# Side-chain edits in a nanobody against HPr

The target is the phosphocarrier protein HPr from unclassified Porticoccaceae.

Target sequence: MIYCQLDIINKLGLHARAATKLASTAGRFGCTIRTGKQEPLVDAKSVMSLMLMAASKGTSLVFEFDGEDEQEAQAAISELLADYFGEDE

Starting nanobody, numbered sequentially rather than by an antibody scheme: EVQLVESGGGLVQPGGSLRLSCAASGRTSSISIMAWYRQAPGKGRELVAGISRGGSTEYADSVKGRFTISRDNAKNTLYLQMNSLRPEDTAVYYCVALRDIPSGPGGLEYSPEAYWGQGTLVTVSS

Here is the predicted structure of the unmutated complex.
């Protein structure tokens, strides 16, 4: 099990396109992935759960990874957020 | 702001049905997602079902095939049809709406905001 904090740094925050990319990336892995501003955490593989967090630029999210591929999942999701969800800003 | 008022909760026997309603009022034109969450005693809130403005739906695995979410955009009303109810469905059910709020110069930034209703109690018990 891995816990970490990752920041939302892209201009538009965790809007529909970004939430879709996060959920798609999380869905590539078999481990359980949960996230949130605080407990209770929500399923990071659910686009609607992610959007309903209403996370904007500057929000710090807790991530919980639990399973066989948890390290690979953490690396992939960390890279995605650090890359502004692939957005120019 | 957005106000959400739930109704339709109550006591029902296992195997029974209920239909929940959530009336949205206020600045509803920018609501992008409406959803039902539930919170059972001693547990955290969990997403039950969600529906986008475009009609895309998502359901928790525990309710698939039993619950149906729908939205009447003209009335700004969200529904949850709950069939084949089980004691495990006992919870306070909350209506949630995500409103996208344009911000910054010329409305170029979006500041999403989630609004919650007061909840309606559903009890499934013999």
């Amino acid at each position: 099990m891995i816990y970490c904090q990752l920041d939302i740094i892209n201009k538009l925050g965790l809007h529909a396109r970004a939430a879709t990319k996060l959920a798609s990336t999380a869905g590539r892995f078999g481990c359980t992935i949960r996230t949130g501003k605080q407990e209770p955490l929500v399923d990071a593989k659910s686009v609607m759960s992610l959007m309903l967090m209403a996370a904007s630029k500057g929000t710090s999210l807790v991530f919980e990874f639990d399973g066989e591929d948890e390290q690979e999942a953490q690396a992939a999701i960390s890279e995605l957020l650090a890359d502004y969800f692939g957005e120019d800003e | 702001e957005v106000q959400l008022v739930e109704s339709g909760g109550g006591l029902v026997q296992p195997g029974g049905s209920l239909r929940l309603s959530c009336a949205a009022s206020g600045r509803t034109s920018s609501i992008s997602i409406m959803a039902w969450y539930r919170q059972a005693p001693g547990k955290g809130r969990e997403l039950v079902a969600g529906i986008s403005r475009g009609g895309s739906t998502e359901y928790a695995d525990s309710v698939k095939g039993r619950f149906t979410i729908s939205r009447d955009n003209a009335k700004n009303t969200l529904y949850l049809q709950m069939n084949s109810l089980r004691p495990e469905d006992t919870a306070v059910y909350y209506c949630v709406a995500l409103r996208d709020i344009p911000s910054g110069p010329g409305g170029l930034e979006y500041s999403p905001e989630a609004y919650w209703g007061q909840g309606t109690l559903v009890t499934v018990s013999s």

Every structure and binding outcome here was computed, with no measurement behind it.

## Trial 1: Leu108Gln

The Leu108Gln variant was predicted to bind more strongly than the starting design and became the running best. In CDR3, leucine had only grazed target Leu12, whereas glutamine grazed target Lys11 too. A polar amide may better suit a position beside lysine. Elsewhere, binder Glu58 gained a hydrogen bond to the backbone of target Met48.

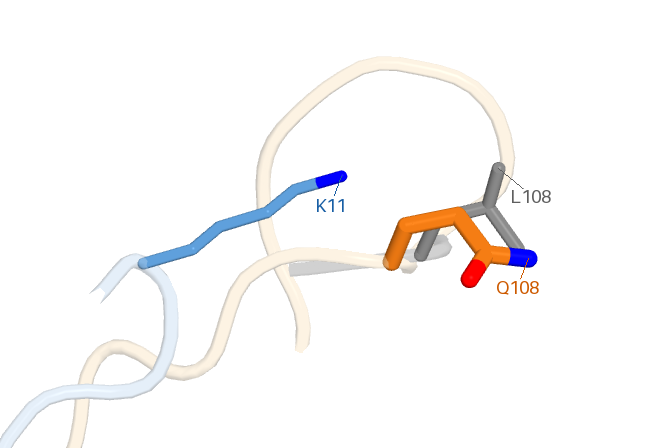
Leu108Gln beside target Lys11, with the old side chain gray, the new one orange and the target blue. Here and below, any dashes link polar atoms that lie close in one sampled model; a bond that most other predictions lack is treated as absent in the text.

## Trial 2: Pro112Ile

Pro112Ile, compared with the running best, was predicted to reduce affinity sharply and was dropped. This CDR3 proline had rested against target Ala54, and the variant could not be placed reliably on HPr. Proline's ring restricts the backbone, so it may have held a loop shape that isoleucine could not.

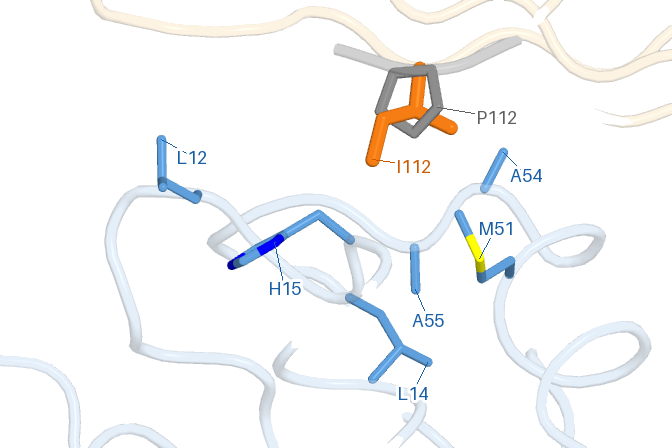
Pro112Ile with target Leu12, Leu14, His15, Met51, Ala54 and Ala55.

## Trial 3: Tyr110Ser

Relative to the running best, Tyr110Ser disfavored complex formation in the prediction and was not kept. The CDR3 tyrosine had packed against target Leu12 and His15, while serine only brushed Leu12, probably being too short to replace the ring. Binder Glu58 also lost its backbone hydrogen bond to target Met48.

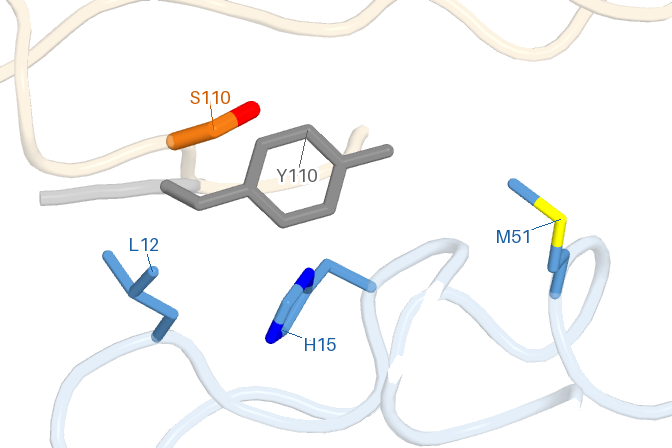
Tyr110Ser with target Leu12, His15 and Met51.

## Trial 4: Ser52Asp and Glu113Thr

Ser52Asp with Glu113Thr amounted to a neutral change in predicted binding, so the running best stood. Binder position 52 in CDR2 skimmed target Met48 before and after, as position 113 in CDR3 did target Ala54. Such marginal contacts may explain why the changes in charge were tolerated.

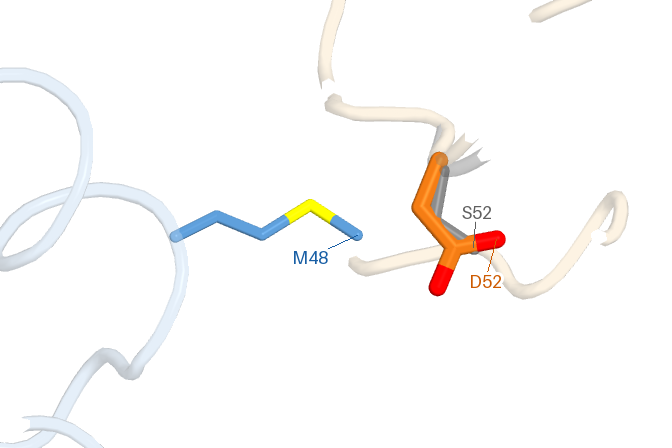
Ser52Asp beside target Met48.

## Trial 5: Pro102Tyr

Following Pro102Tyr, the binder was predicted to bind about as strongly as before, and the edit was not adopted. Neither residue at this CDR3 position touched HPr consistently.

Elsewhere, gains and losses may have cancelled. Binder Ala35 met target Leu52, and binder Asp100 packed against target Met51 and hydrogen-bonded to the backbone of target Ala16. Meanwhile, binder Tyr110 lost its packing against target Leu12 and His15, and binder Glu58 lost its bond to target Met48.

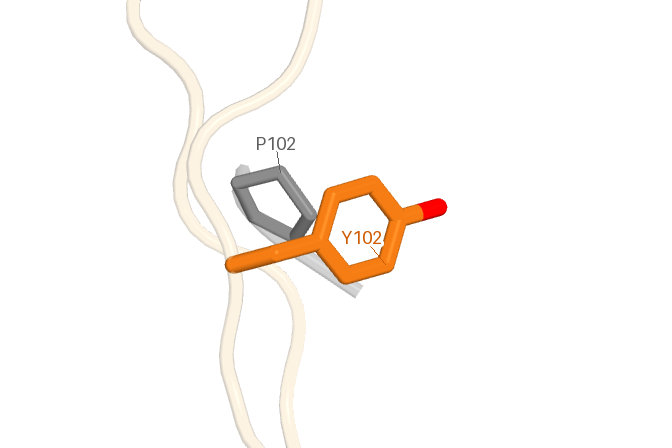
Pro102Tyr, with the old binder laid onto the new pose and no target residue near enough to draw.

## Trial 6: Val96Tyr

The Val96Tyr variant seemed, as modelled, to bind about as strongly as the running best, which stayed in place. Both CDR3 residues packed against target Leu52, and tyrosine added a hydrogen bond to its backbone. Binder Leu47 replaced binder Tyr37 against that leucine, while binder Glu58 lost its bond to target Met48, perhaps offsetting the gain.

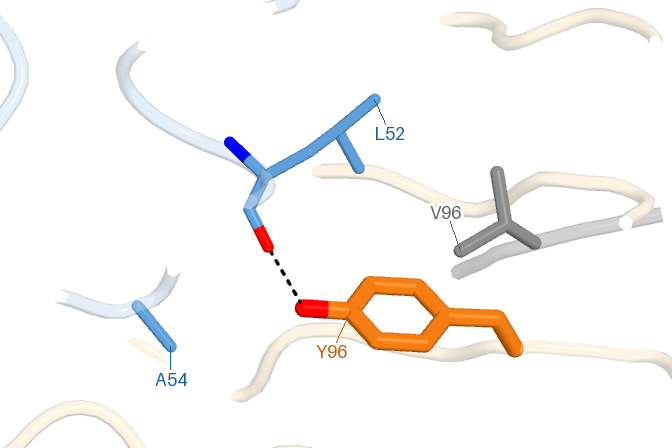
Val96Tyr with target Leu52 and Ala54.

## Trial 7: Gly50Tyr

Gly50Tyr was predicted to reduce affinity greatly against the running best and was discarded. The CDR2 glycine had lain just within reach of target Met48, and with tyrosine no dependable binding arrangement emerged. There was probably no room for a ring here.

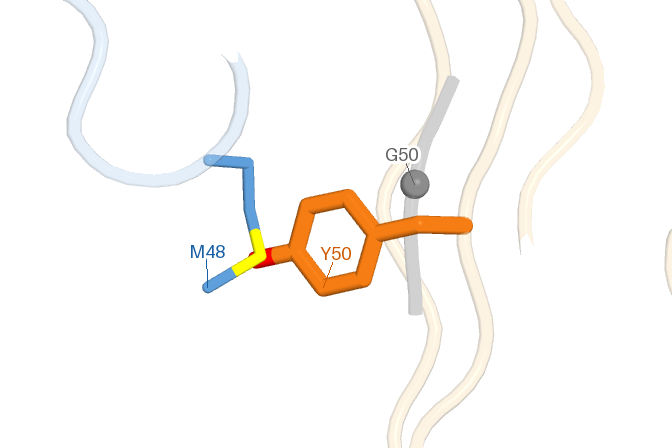
Gly50Tyr beside target Met48.

## Trial 8: Val96Leu

Relative to the running best, Val96Leu was computed to disfavor complex formation, so valine stayed. Its packing against target Leu52 gave way to an uncertain pose. Size alone cannot explain this, since the larger tyrosine had been tolerated, and the contacts left the cause open.

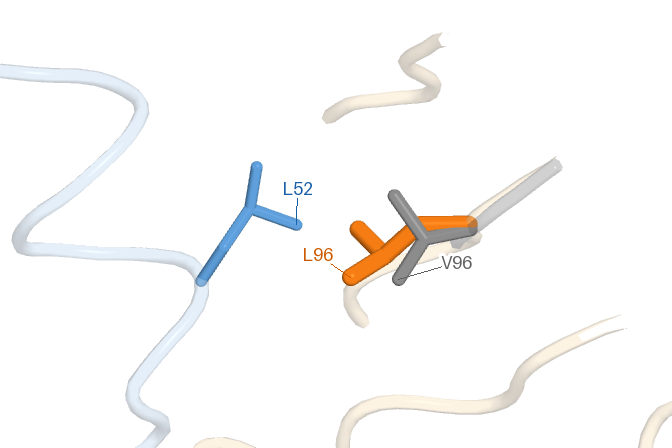
Val96Leu beside target Leu52, with the variant laid onto the earlier design's pose.

## Trial 9: Leu98Tyr

For Leu98Tyr, the prediction was a large setback, and the edit was dropped. This CDR3 leucine had nestled against Met51 and Leu52 on a target helix, but the variant had no reliable placement. A long, rigid aromatic side chain may fit that hydrophobic patch poorly.

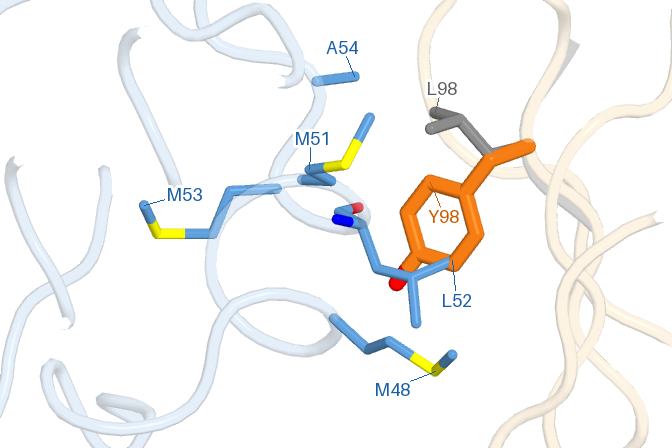
Leu98Tyr laid onto the earlier design's pose, with target Met48, Met51, Leu52, Met53 and Ala54.

## Trial 10: Leu98Ile

After Leu98Ile, predicted binding was about as strong as before, and leucine was retained. Isoleucine kept the packing against target Leu52 but not Met51. Binder Ala35 and Leu47 gained contact with target Leu52, and binder Pro112 with target Leu14. Binder Glu58 lost its bond to target Met48, and binder Tyr110 its packing against target His15. A similarly sized aliphatic residue apparently sufficed.

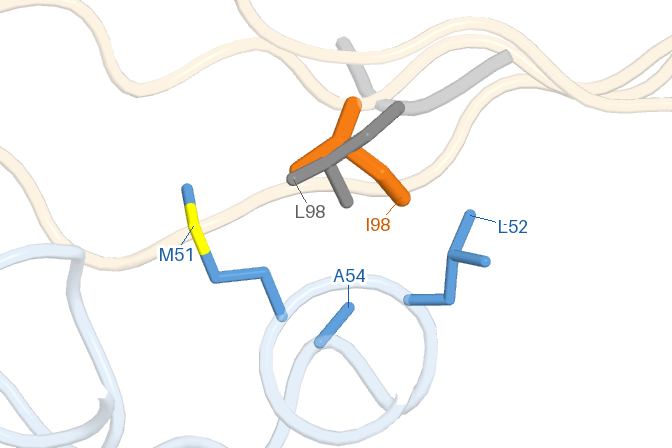
Leu98Ile with target Met51, Leu52 and Ala54.

## Trial 11: Glu58Gln and Leu98Asp

The variant with Glu58Gln and Leu98Asp was predicted to bind far less strongly than the running best and was rejected. Glu58 in CDR2 had hydrogen-bonded to target Ser46 and the Met48 backbone, while binder Leu98 had covered target Met51 and Leu52. No trustworthy pose remained. Weaker hydrogen bonding or a charge against hydrophobic residues could be responsible, but this trial could not separate them.

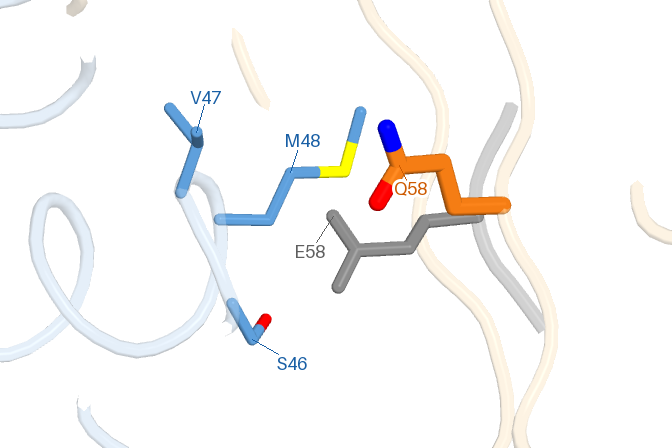
Glu58Gln laid onto the earlier design's pose, with target Ser46, Val47 and Met48.

## Trial 12: Asp100Glu and Glu113Thr

Asp100Glu with Glu113Thr was predicted to enhance affinity over the running best, and both CDR3 edits were carried forward. Aspartate had made no lasting contact, whereas the longer glutamate just reached target Met51. Binder position 113 still grazed target Ala54. These faint contacts did not readily explain the gain, and neither edit was tested alone.

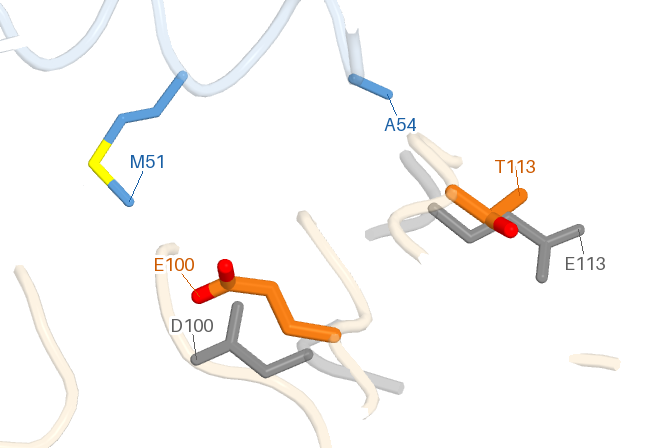
Asp100Glu and Glu113Thr with target Met51 and Ala54.

## Trial 13: Pro102Tyr

Relative to the updated running best, Pro102Tyr was predicted to favor complex formation and was kept. Where proline had made no stable contact, tyrosine now packed against target Leu12. Binder Gln108 gained a hydrogen bond to target Lys11, although binder Arg45 lost its packing against target Pro40. The same edit had been neutral in trial 5, suggesting that its value depended on the surrounding loop.

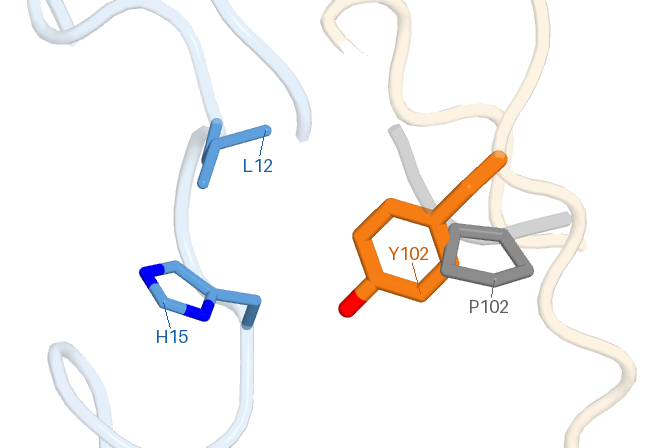
Pro102Tyr with target Leu12 and His15.

## Trial 14: Glu100Met and Tyr102His

Together, Glu100Met and Tyr102His were a large predicted setback, and neither was kept. Glutamate's light touch on target Met51 and tyrosine's packing against target Leu12 both disappeared, with neither replacement engaging HPr steadily. Either loss might have contributed.

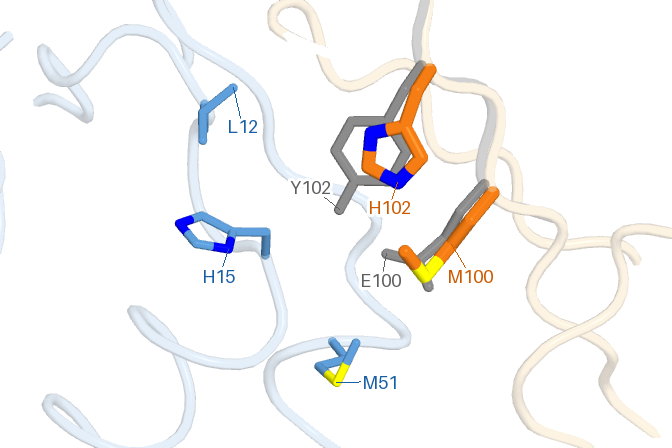
Tyr102His and Glu100Met with target Leu12, His15 and Met51.

## Trial 15: Ala35Leu and Ala114Ile

Following Ala35Leu in CDR1 and Ala114Ile in CDR3, the binder was expected to bind much more weakly, so both alanines stayed. Each had only grazed target Leu52, with Ala114 also brushing target Ala54. Both replacements packed against that leucine, and binder Leu35 against target Met48 too.

Binder Glu58 gained a hydrogen bond to the backbone of target Val47, but binder Ile33, Leu98 and Pro112 lost packing against target Leu52, Ala54 and Ser56, respectively. The added bulk may have displaced more useful contacts.

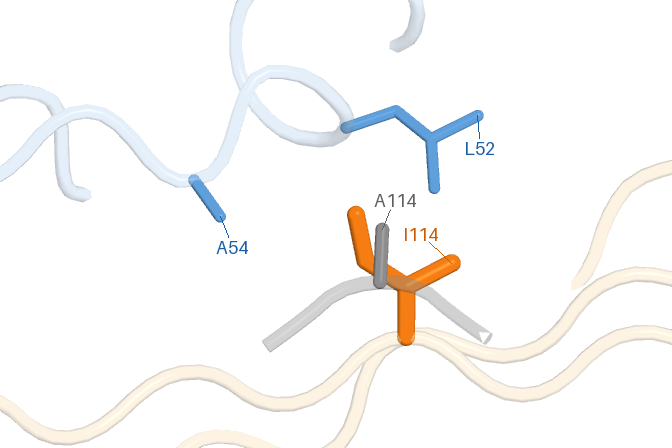
Ala114Ile with target Leu52 and Ala54.

## Trial 16: Tyr110Asn

The Tyr110Asn variant appeared in the prediction to bind far less strongly than the running best and was dropped. Tyrosine had lain against target Leu12 and His15, while asparagine made no persistent contact. As with serine, a small polar group seemed unable to replace the aromatic surface.

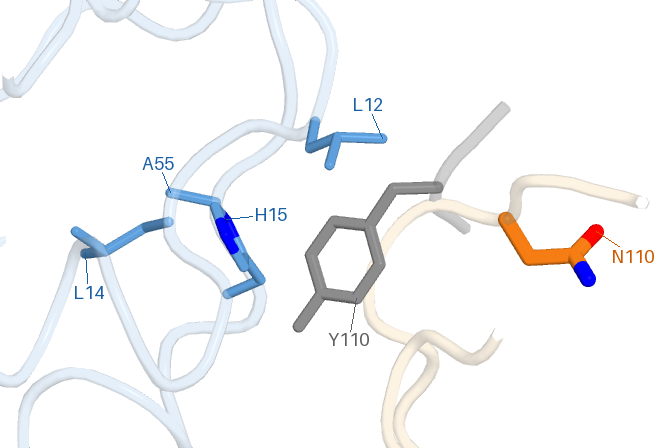
Tyr110Asn with target Leu12, Leu14, His15 and Ala55.

## Trial 17: Leu98Asp

Leu98Asp, compared with the running best, was predicted to reduce affinity severely and was rejected. Leucine had by now been packing against target Met51 and Ala54, and aspartate left the complex without a reliable pose, plausibly because burying a charge is costly. This edit alone might therefore account for trial 11, leaving the effect of Glu58Gln unknown.

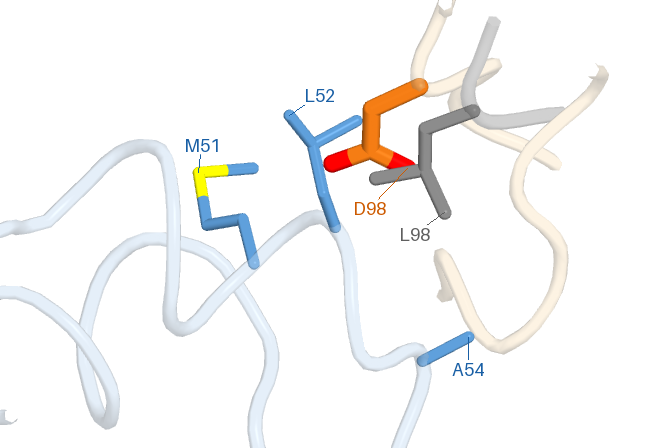
Leu98Asp with target Met51, Leu52 and Ala54.

## Trial 18: Ala114Val

Relative to the running best, Ala114Val left predicted complex formation essentially unaffected and was not adopted. Valine packed against target Leu52, which alanine had only skimmed. Binder Tyr110 gained packing against target Leu14, while binder Leu98 lost it against target Ala54, apparently an even trade.

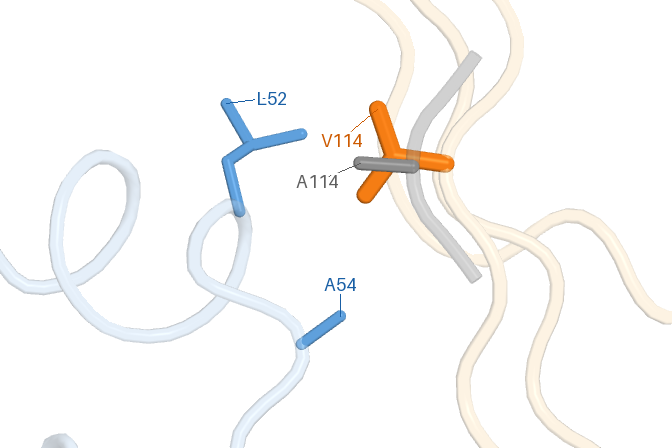
Ala114Val with target Leu52 and Ala54.

## The final design and what HPr wants

The overall best came from trial 13 and carried Asp100Glu, Pro102Tyr, Leu108Gln and Glu113Thr. It was predicted to bind far better than the start, with moderate confidence in its interface.

Final sequence: EVQLVESGGGLVQPGGSLRLSCAASGRTSSISIMAWYRQAPGKGRELVAGISRGGSTEYADSVKGRFTISRDNAKNTLYLQMNSLRPEDTAVYYCVALREIYSGPGGQEYSPTAYWGQGTLVTVSS

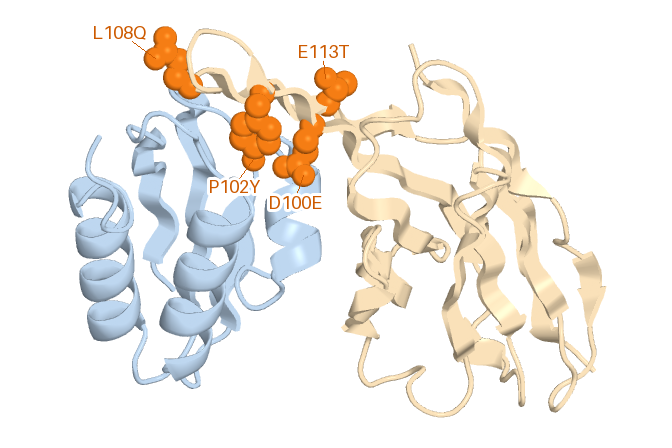
The final complex, with the target pale blue, the binder pale orange and side chains that differ from the start as orange spheres.

The predictions favor close hydrophobic packing around target Met48, Met51, Leu52 and Ala54, supplied by binder Ile33, Tyr37, Pro112 and a leucine or isoleucine at 98. Against the target loop bearing Leu12 and His15, they favor binder Tyr110, joined by Tyr102 when Glu100 and Thr113 are present. Hydrogen bonds complete the modelled interface, running from binder Gln108 to target Lys11 and from binder Glu58 to target Ser46 and the Met48 backbone.

In the binder, the predictions disfavor aspartate or tyrosine at 98, small polar residues at 110, isoleucine at 112, tyrosine at 50 and leucine at 96, as well as Met100 with His102 and Leu35 with Ile114. Extra bulk around target Leu52 brought no predicted gain, so they favor preserving the fit there while engaging the target loop at Lys11 and Leu12.